# Side-chain replacements in a nanobody against a DUF433 protein

The target was a bacterial DUF433 domain-containing protein.

Target sequence: MAKGKRKVVREIVGGEVYEYVPLGKHIVSAKGVCGGRPTFKYTRVEVRHVLDLLAHGWTIEQIVRDFNRPEIHPEAIEEALRLAAKALERWSLEVGKAA

Starting nanobody, numbered sequentially along the chain: QVQLQESGGGLVQPGSSLRLSCAASGFAFFLYSMHWVRQAPGKGPEWVSIIGEFDGETNYATSVKGRFSISRDNPSKTLYLQMNSLRPEDSAVYYCARDGNFGFRRSYGGGHLDYRGQGTQVTVSS

A model of the two together, with the target as the first chain:
Amino acid sequence: MAKGKRKVVREIVGGEVYEYVPLGKHIVSAKGVCGGRPTFKYTRVEVRHVLDLLAHGWTIEQIVRDFNRPEIHPEAIEEALRLAAKALERWSLEVGKAA
Amino acid sequence: QVQLQESGGGLVQPGSSLRLSCAASGFAFFLYSMHWVRQAPGKGPEWVSIIGEFDGETNYATSVKGRFSISRDNPSKTLYLQMNSLRPEDSAVYYCARDGNFGFRRSYGGGHLDYRGQGTQVTVSS
Repeated sequence: MAKGKRKVVREIVGGEVYEYVPLGKHIVSAKGVCGGRPTFKYTRVEVRHVLDLLAHGWTIEQIVRDFNRPEIHPEAIEEALRLAAKALERWSLEVGKAA
Repeated sequence: QVQLQESGGGLVQPGSSLRLSCAASGFAFFLYSMHWVRQAPGKGPEWVSIIGEFDGETNYATSVKGRFSISRDNPSKTLYLQMNSLRPEDSAVYYCARDGNFGFRRSYGGGHLDYRGQGTQVTVSS
């Protein structure tokens, strides 16, 4: 829980309030969506599930094709990977610090 | 291409149980929320239940909550509906349906169902 203060963005999408914290250009933590876990912006598609597909041998191209949505595109999936790498690095520093 | 095949319906007495199955093919089943919808003669479609993608959350129509249980087996690409304590008013053709809505707002009313099967008849008769 080492999150600093983040700017909350609020939009009206399809007549509904969409309130989120940008984690990157394409990935957000949205209020009331998947418990706030990282999702691709404007979707309920969780980053963890897309990363799990990659870990099980799916290519970015297969994922993009199978979701068939503009929100799930190569740049967004690459961002998810970069965010995961950054989070793992931060976690490893916290573990070493708490030792 | 996308194919959904329901089975397991039949004629049963009130208070009985039935388990419906839905065999999916032609798409990455585990990526999609799946629904059961039913339609009784002379009535419009009635949403019954949803199960989220992967091992996602379940929800039920008030009329079946506590009696019906939705589940999925992702390796076999099969959706299930366990129906207990069946009543005459549960008589309907039951359809499984794929949820095409990946938007941030979940659709419990079945508003974005893009494919469904042929249905299986459930008749509960005293």

Structures and outcomes alike reflect a computational view of the interface, not laboratory measurements.

## 1. Position 31

Changing the nanobody's leucine 31 to valine, in CDR1, weakened the modelled interaction. Leucine had rested against the target's helical residues Asp66 and Phe67, whereas the valine design could not be placed reliably. Valine, one carbon shorter, may not have reached that surface.

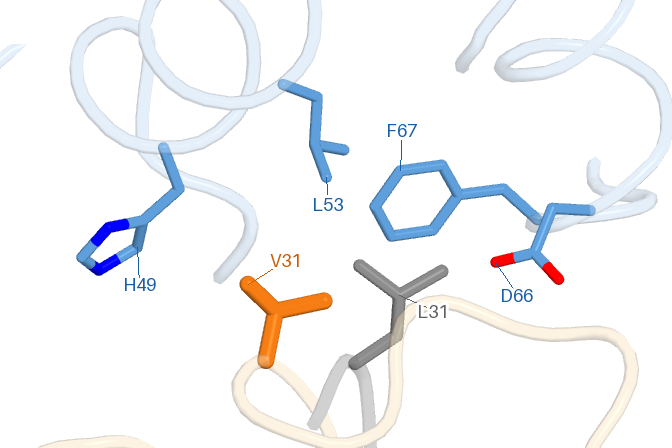
Leucine 31 (gray) to valine (orange), with target His49, Leu53, Asp66 and Phe67 in blue. Dashes in these pictures mark polar contacts in a single prediction; the text goes by what most predictions agree on, which may be fewer bonds.

## 2. Position 101

The CDR3 replacement of asparagine 101 to lysine came out behind in the prediction. Asparagine's backbone had hydrogen-bonded to target Arg44, and the new complex was uncertain. Lysine keeps that backbone, but its positive charge may have been unwelcome near the arginine.

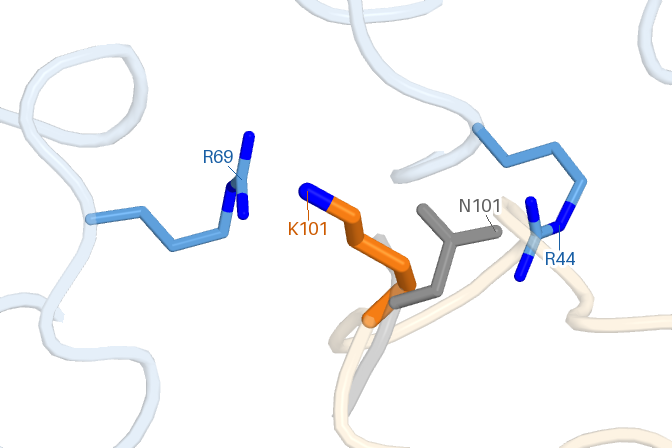
Asparagine 101 to lysine, overlaid on the parent pose, with target Arg44 and Arg69.

## 3. Position 105

Predicted binding was weaker after changing arginine 105 to glycine in CDR3. Arginine had lain against target Glu16 in a salt bridge, with hydrogen bonds to target Gly14 and Arg44. Glycine gave no dependable pose, plausibly because it offers neither reach nor charge.

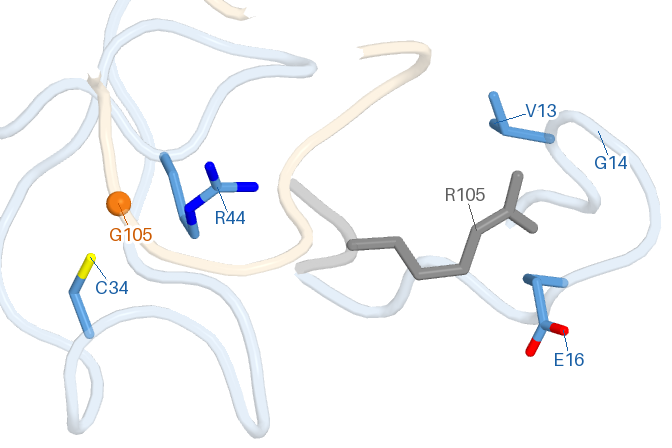
Arginine 105 to glycine, overlaid on the parent pose, with target Gly14, Glu16 and Arg44.

## 4. Position 105

Changing arginine 105 to tyrosine also weakened the modelled interaction, leaving the binding mode unresolved. Tyrosine has bulk and can hydrogen-bond, but cannot form a salt bridge with target Glu16. Together with glycine, it suggested that the charge mattered.

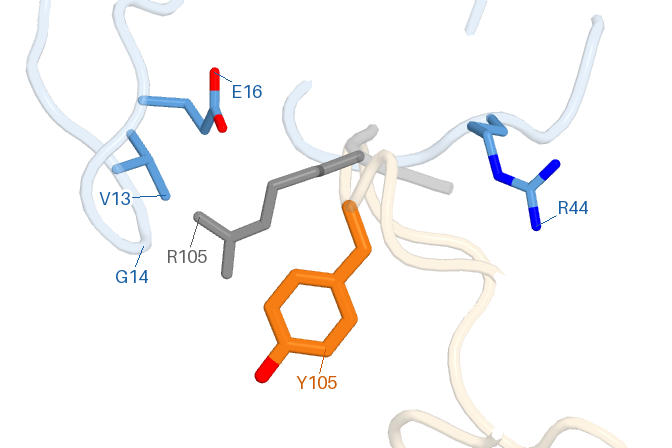
Arginine 105 to tyrosine, with target Gly14, Glu16 and Arg44.

## 5. Position 30

The design changing phenylalanine 30 to tyrosine in CDR1 fell behind in the prediction. Phenylalanine had contacted target Leu53 and Trp58, while tyrosine's placement was uncertain. The added hydroxyl may have been too polar or too bulky for this hydrophobic patch.

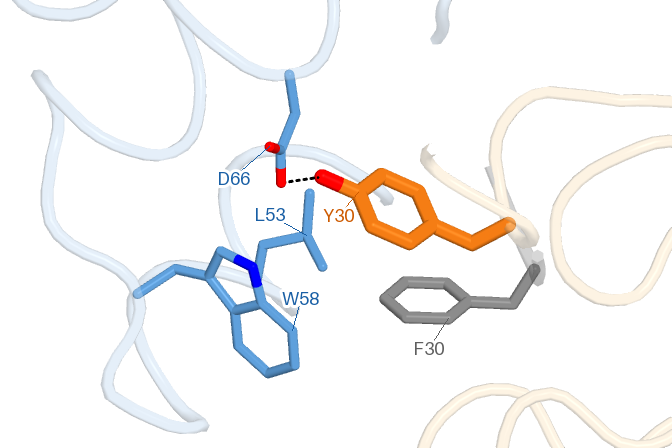
Phenylalanine 30 to tyrosine, with target Leu53, Trp58 and Asp66.

## 6. Position 31

Changing leucine 31 to isoleucine strengthened the modelled interaction, and this design became the parent sequence. Both residues lay against target Asp66 and Phe67, so the contacts did not explain the gain. Valine branches at the same carbon as isoleucine and had fared worse, suggesting that length mattered alongside shape.

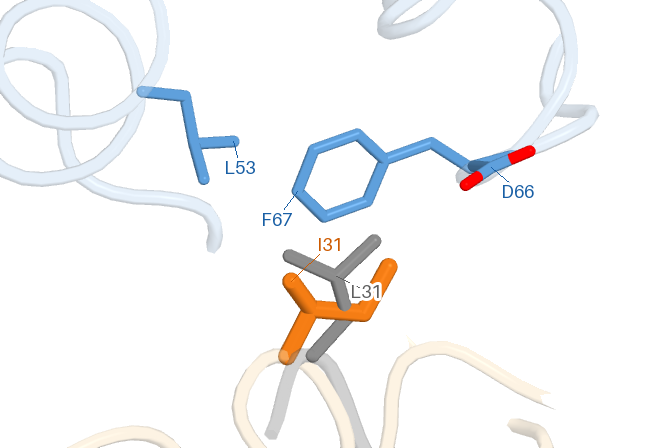
Leucine 31 to isoleucine, with target Leu53, Asp66 and Phe67.

## 7. Position 53

The CDR2 replacement of glutamate 53 to tryptophan gave weaker predicted binding. In the parent sequence, glutamate formed a salt bridge with target Arg44. The tryptophan design had no reliable placement, perhaps because a large neutral ring had replaced that charge partner.

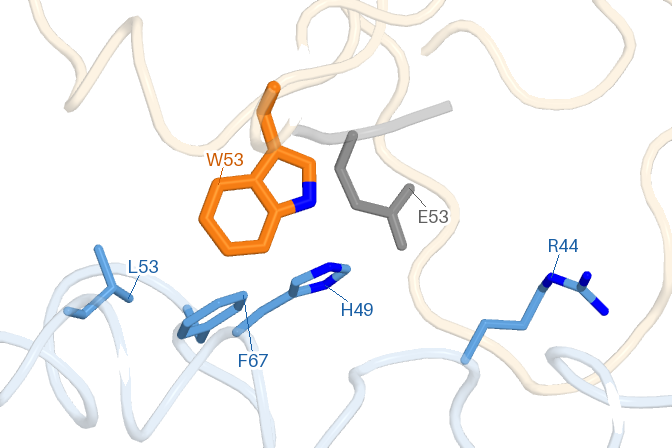
Glutamate 53 to tryptophan, with target Arg44, His49, Leu53 and Phe67.

## 8. Position 104

Changing phenylalanine 104 to methionine in CDR3 made the modelled interaction far weaker. The ring had nestled among target Val13, Tyr18, Val33, Tyr42 and Thr43, while the backbone hydrogen-bonded to that of Tyr42. No convincing complex emerged with methionine, whose flexible chain probably could not fill this partly aromatic pocket as a flat ring did.

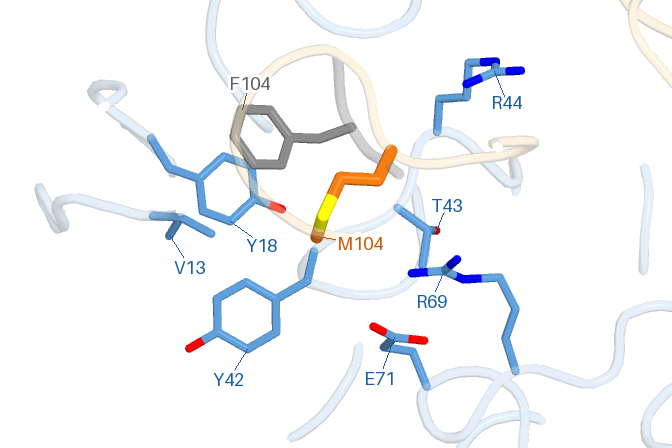
Phenylalanine 104 to methionine, overlaid on the parent pose, with target Val13, Tyr18, Tyr42 and Thr43.

## 9. Position 101

With asparagine 101 changed to histidine, the design came out behind in the prediction. Its pose was too uncertain to show whether the backbone bond to target Arg44 survived. Histidine is mostly neutral, so greater size, shared with lysine, seemed a likelier common cause than charge.

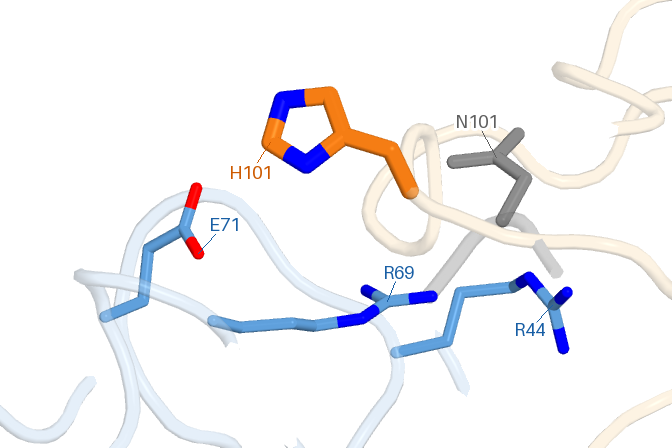
Asparagine 101 to histidine, with target Arg44, Arg69 and Glu71.

## 10. Position 102

Predicted binding weakened on changing phenylalanine 102 to leucine in CDR3. Phenylalanine had pressed against target Val45, Phe67 and Arg69 and shared a main-chain hydrogen bond with Arg44. Leucine's contacts could not be established, but it presumably offered less surface to the target's aromatic and arginine side chains.

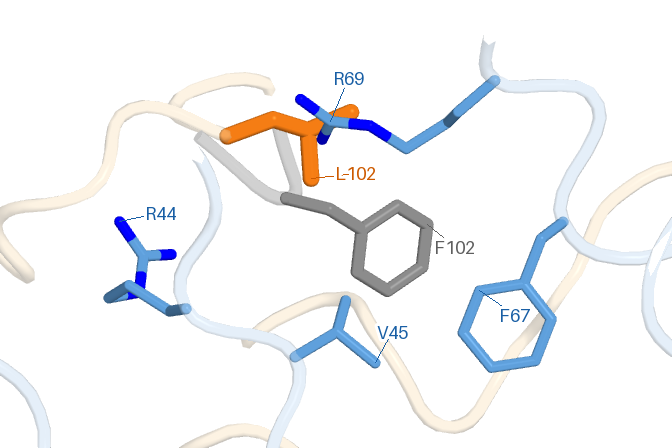
Phenylalanine 102 to leucine, with target Arg44, Val45, Phe67 and Arg69.

## 11. Position 30

The design changing phenylalanine 30 to isoleucine came out far ahead in the prediction and became the parent sequence, retaining Ile31. Where the ring had met target Leu53 and Trp58, isoleucine only grazed Leu53. However, nanobody Ala28 now reached target Asp66, and nanobody Phe54 reached Leu53. A smaller side chain may have let its neighbours settle closer, consistent with the setback from the larger tyrosine.

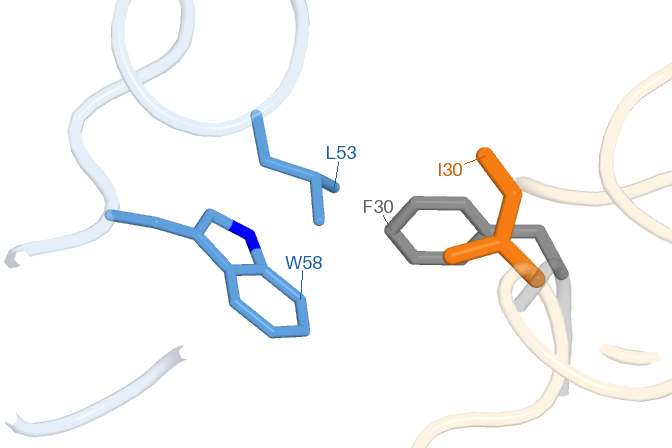
Phenylalanine 30 to isoleucine, with target Leu53 and Trp58.

## 12. Position 103

The CDR3 replacement of glycine 103 to lysine greatly weakened the modelled interaction. Glycine's backbone had hydrogen-bonded to target Arg44, and lysine yielded no trustworthy arrangement. The loop may have needed glycine's flexibility or lacked room for a long, positive side chain beside that arginine.

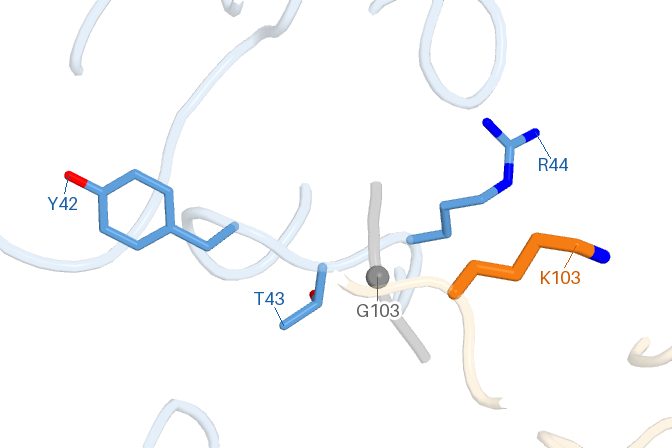
Glycine 103 to lysine, with target Tyr42, Thr43 and Arg44.

## 13. Position 54

Changing phenylalanine 54 to threonine in CDR2 left predicted binding far weaker. Packing against target His49 and Leu53 gave way to a hydrogen bond with target Glu46. Nanobody Ala28 and Ile31 both left target Asp66, meeting Leu53 and His49 respectively, and nanobody Arg105 gained a backbone hydrogen bond to target Arg44. The new contacts apparently did not compensate for the lost packing.

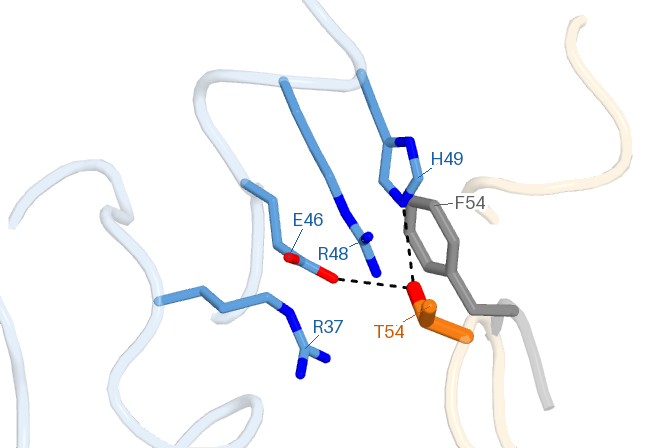
Phenylalanine 54 to threonine, with the parent overlaid on the new pose, near target Glu46 and His49.

## 14. Position 54

The replacement of phenylalanine 54 to glycine finished far behind in the prediction. With no side chain here to cover target His49 and Leu53, the complex was poorly defined. As with threonine, the result pointed to a need for a large nonpolar surface.

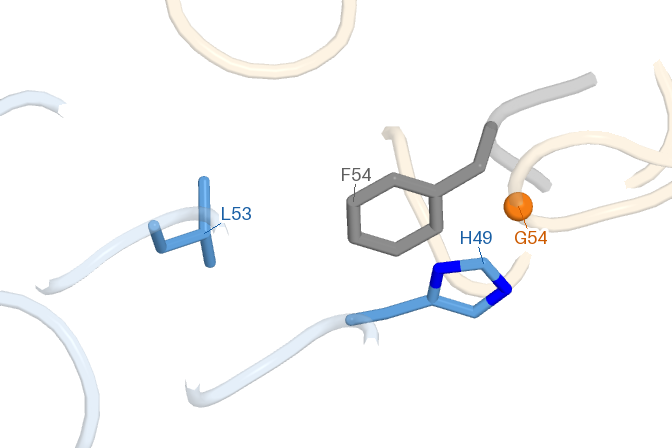
Phenylalanine 54 to glycine, with target His49 and Leu53.

## 15. Position 33

Changing serine 33 to tryptophan in CDR1 made the modelled interaction much weaker. Serine had only brushed target Arg44, and the tryptophan design could not be positioned with confidence. That light contact probably did not mean there was room for a double ring.

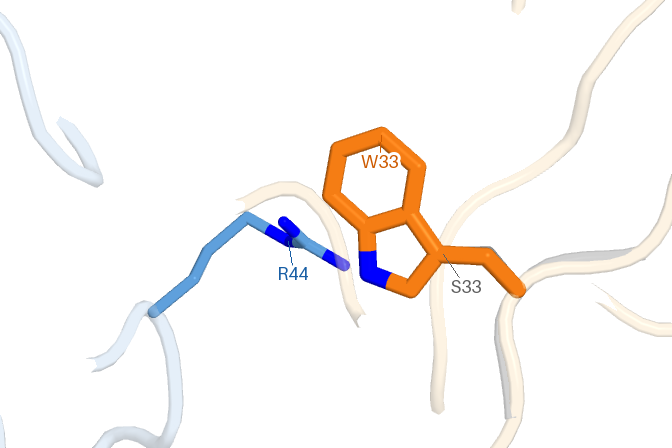
Serine 33 to tryptophan, overlaid on the parent pose, with target Arg44.

## 16. Position 102

Predicted binding was much weaker after changing phenylalanine 102 to glutamine. No reliable geometry replaced the ring's packing against target Val45, Phe67 and Arg69. A polar amide was probably a poor match for this largely nonpolar contact.

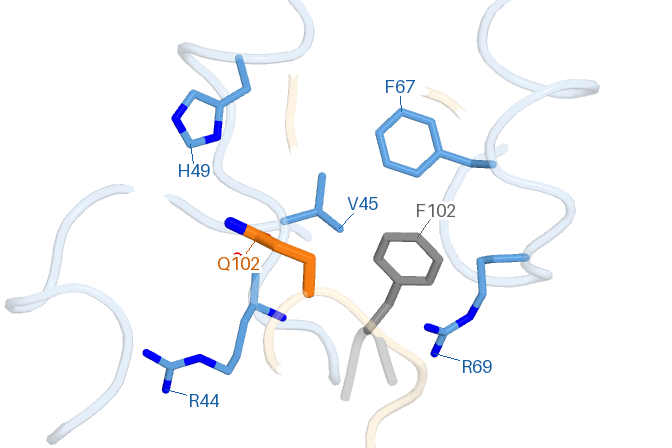
Phenylalanine 102 to glutamine, with target Val45, Phe67 and Arg69.

## 17. Position 102

Phenylalanine 102 to leucine, now in the parent sequence carrying Ile30, came out far behind in the prediction. Leucine kept the main-chain bond to target Arg44 and the contact with Arg69 but lost Val45 and Phe67. Hydrophobicity alone thus seemed insufficient without the ring's reach.

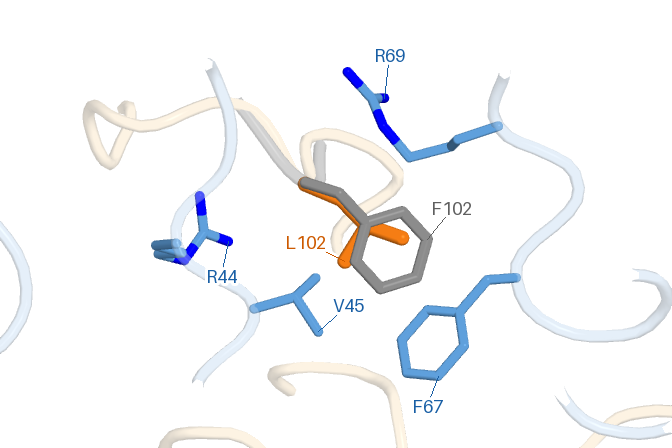
Phenylalanine 102 to leucine, with target Arg44, Val45, Phe67 and Arg69.

## 18. Position 106

The modelled interaction became far weaker on changing arginine 106 to isoleucine in CDR3. Arginine had lain against target Arg44 despite their like charges, and isoleucine left the pose undetermined. Arginines can stack face to face, so the lost packing may have outweighed any relief from repulsion.

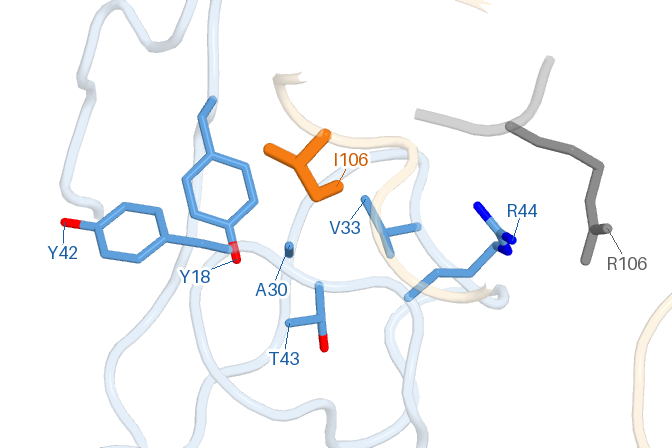
Arginine 106 to isoleucine, overlaid on the parent pose, with target Tyr42, Thr43 and Arg44.

## What the predictions favored

Design 11 was the best overall, combining leucine 31 to isoleucine with phenylalanine 30 to isoleucine. Its predicted binding was far stronger than the starting nanobody's, and its interface was modelled with moderate confidence.

Final sequence: QVQLQESGGGLVQPGSSLRLSCAASGFAFIIYSMHWVRQAPGKGPEWVSIIGEFDGETNYATSVKGRFSISRDNPSKTLYLQMNSLRPEDSAVYYCARDGNFGFRRSYGGGHLDYRGQGTQVTVSS

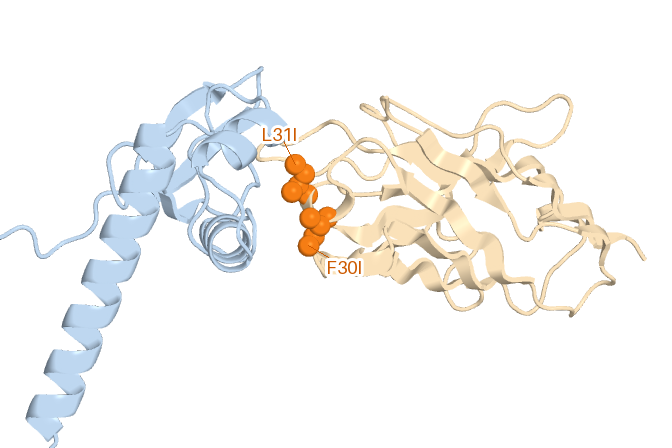
The final complex, with the target pale blue, the nanobody pale orange and the changed side chains as orange spheres.

The predictions favored a CDR3 whose backbone, at positions 101 to 104, hydrogen-bonded to the target loop bearing Tyr42 and Arg44. Compact Asn101 and Gly103 alternated with aromatic Phe102 and Phe104, whose rings covered separate patches. Arginine was preferred at 105, pairing with target Glu16, and at 106, beside target Arg44.

Elsewhere on the nanobody, they favored phenylalanine at 54 against target His49 and Leu53, isoleucine at 31 against target Asp66 and Phe67, and isoleucine over an aromatic ring at 30. They argued against removing the rings at 54, 102 or 104, enlarging 101 or 103, giving up either arginine, or placing tryptophan at 33 or 53.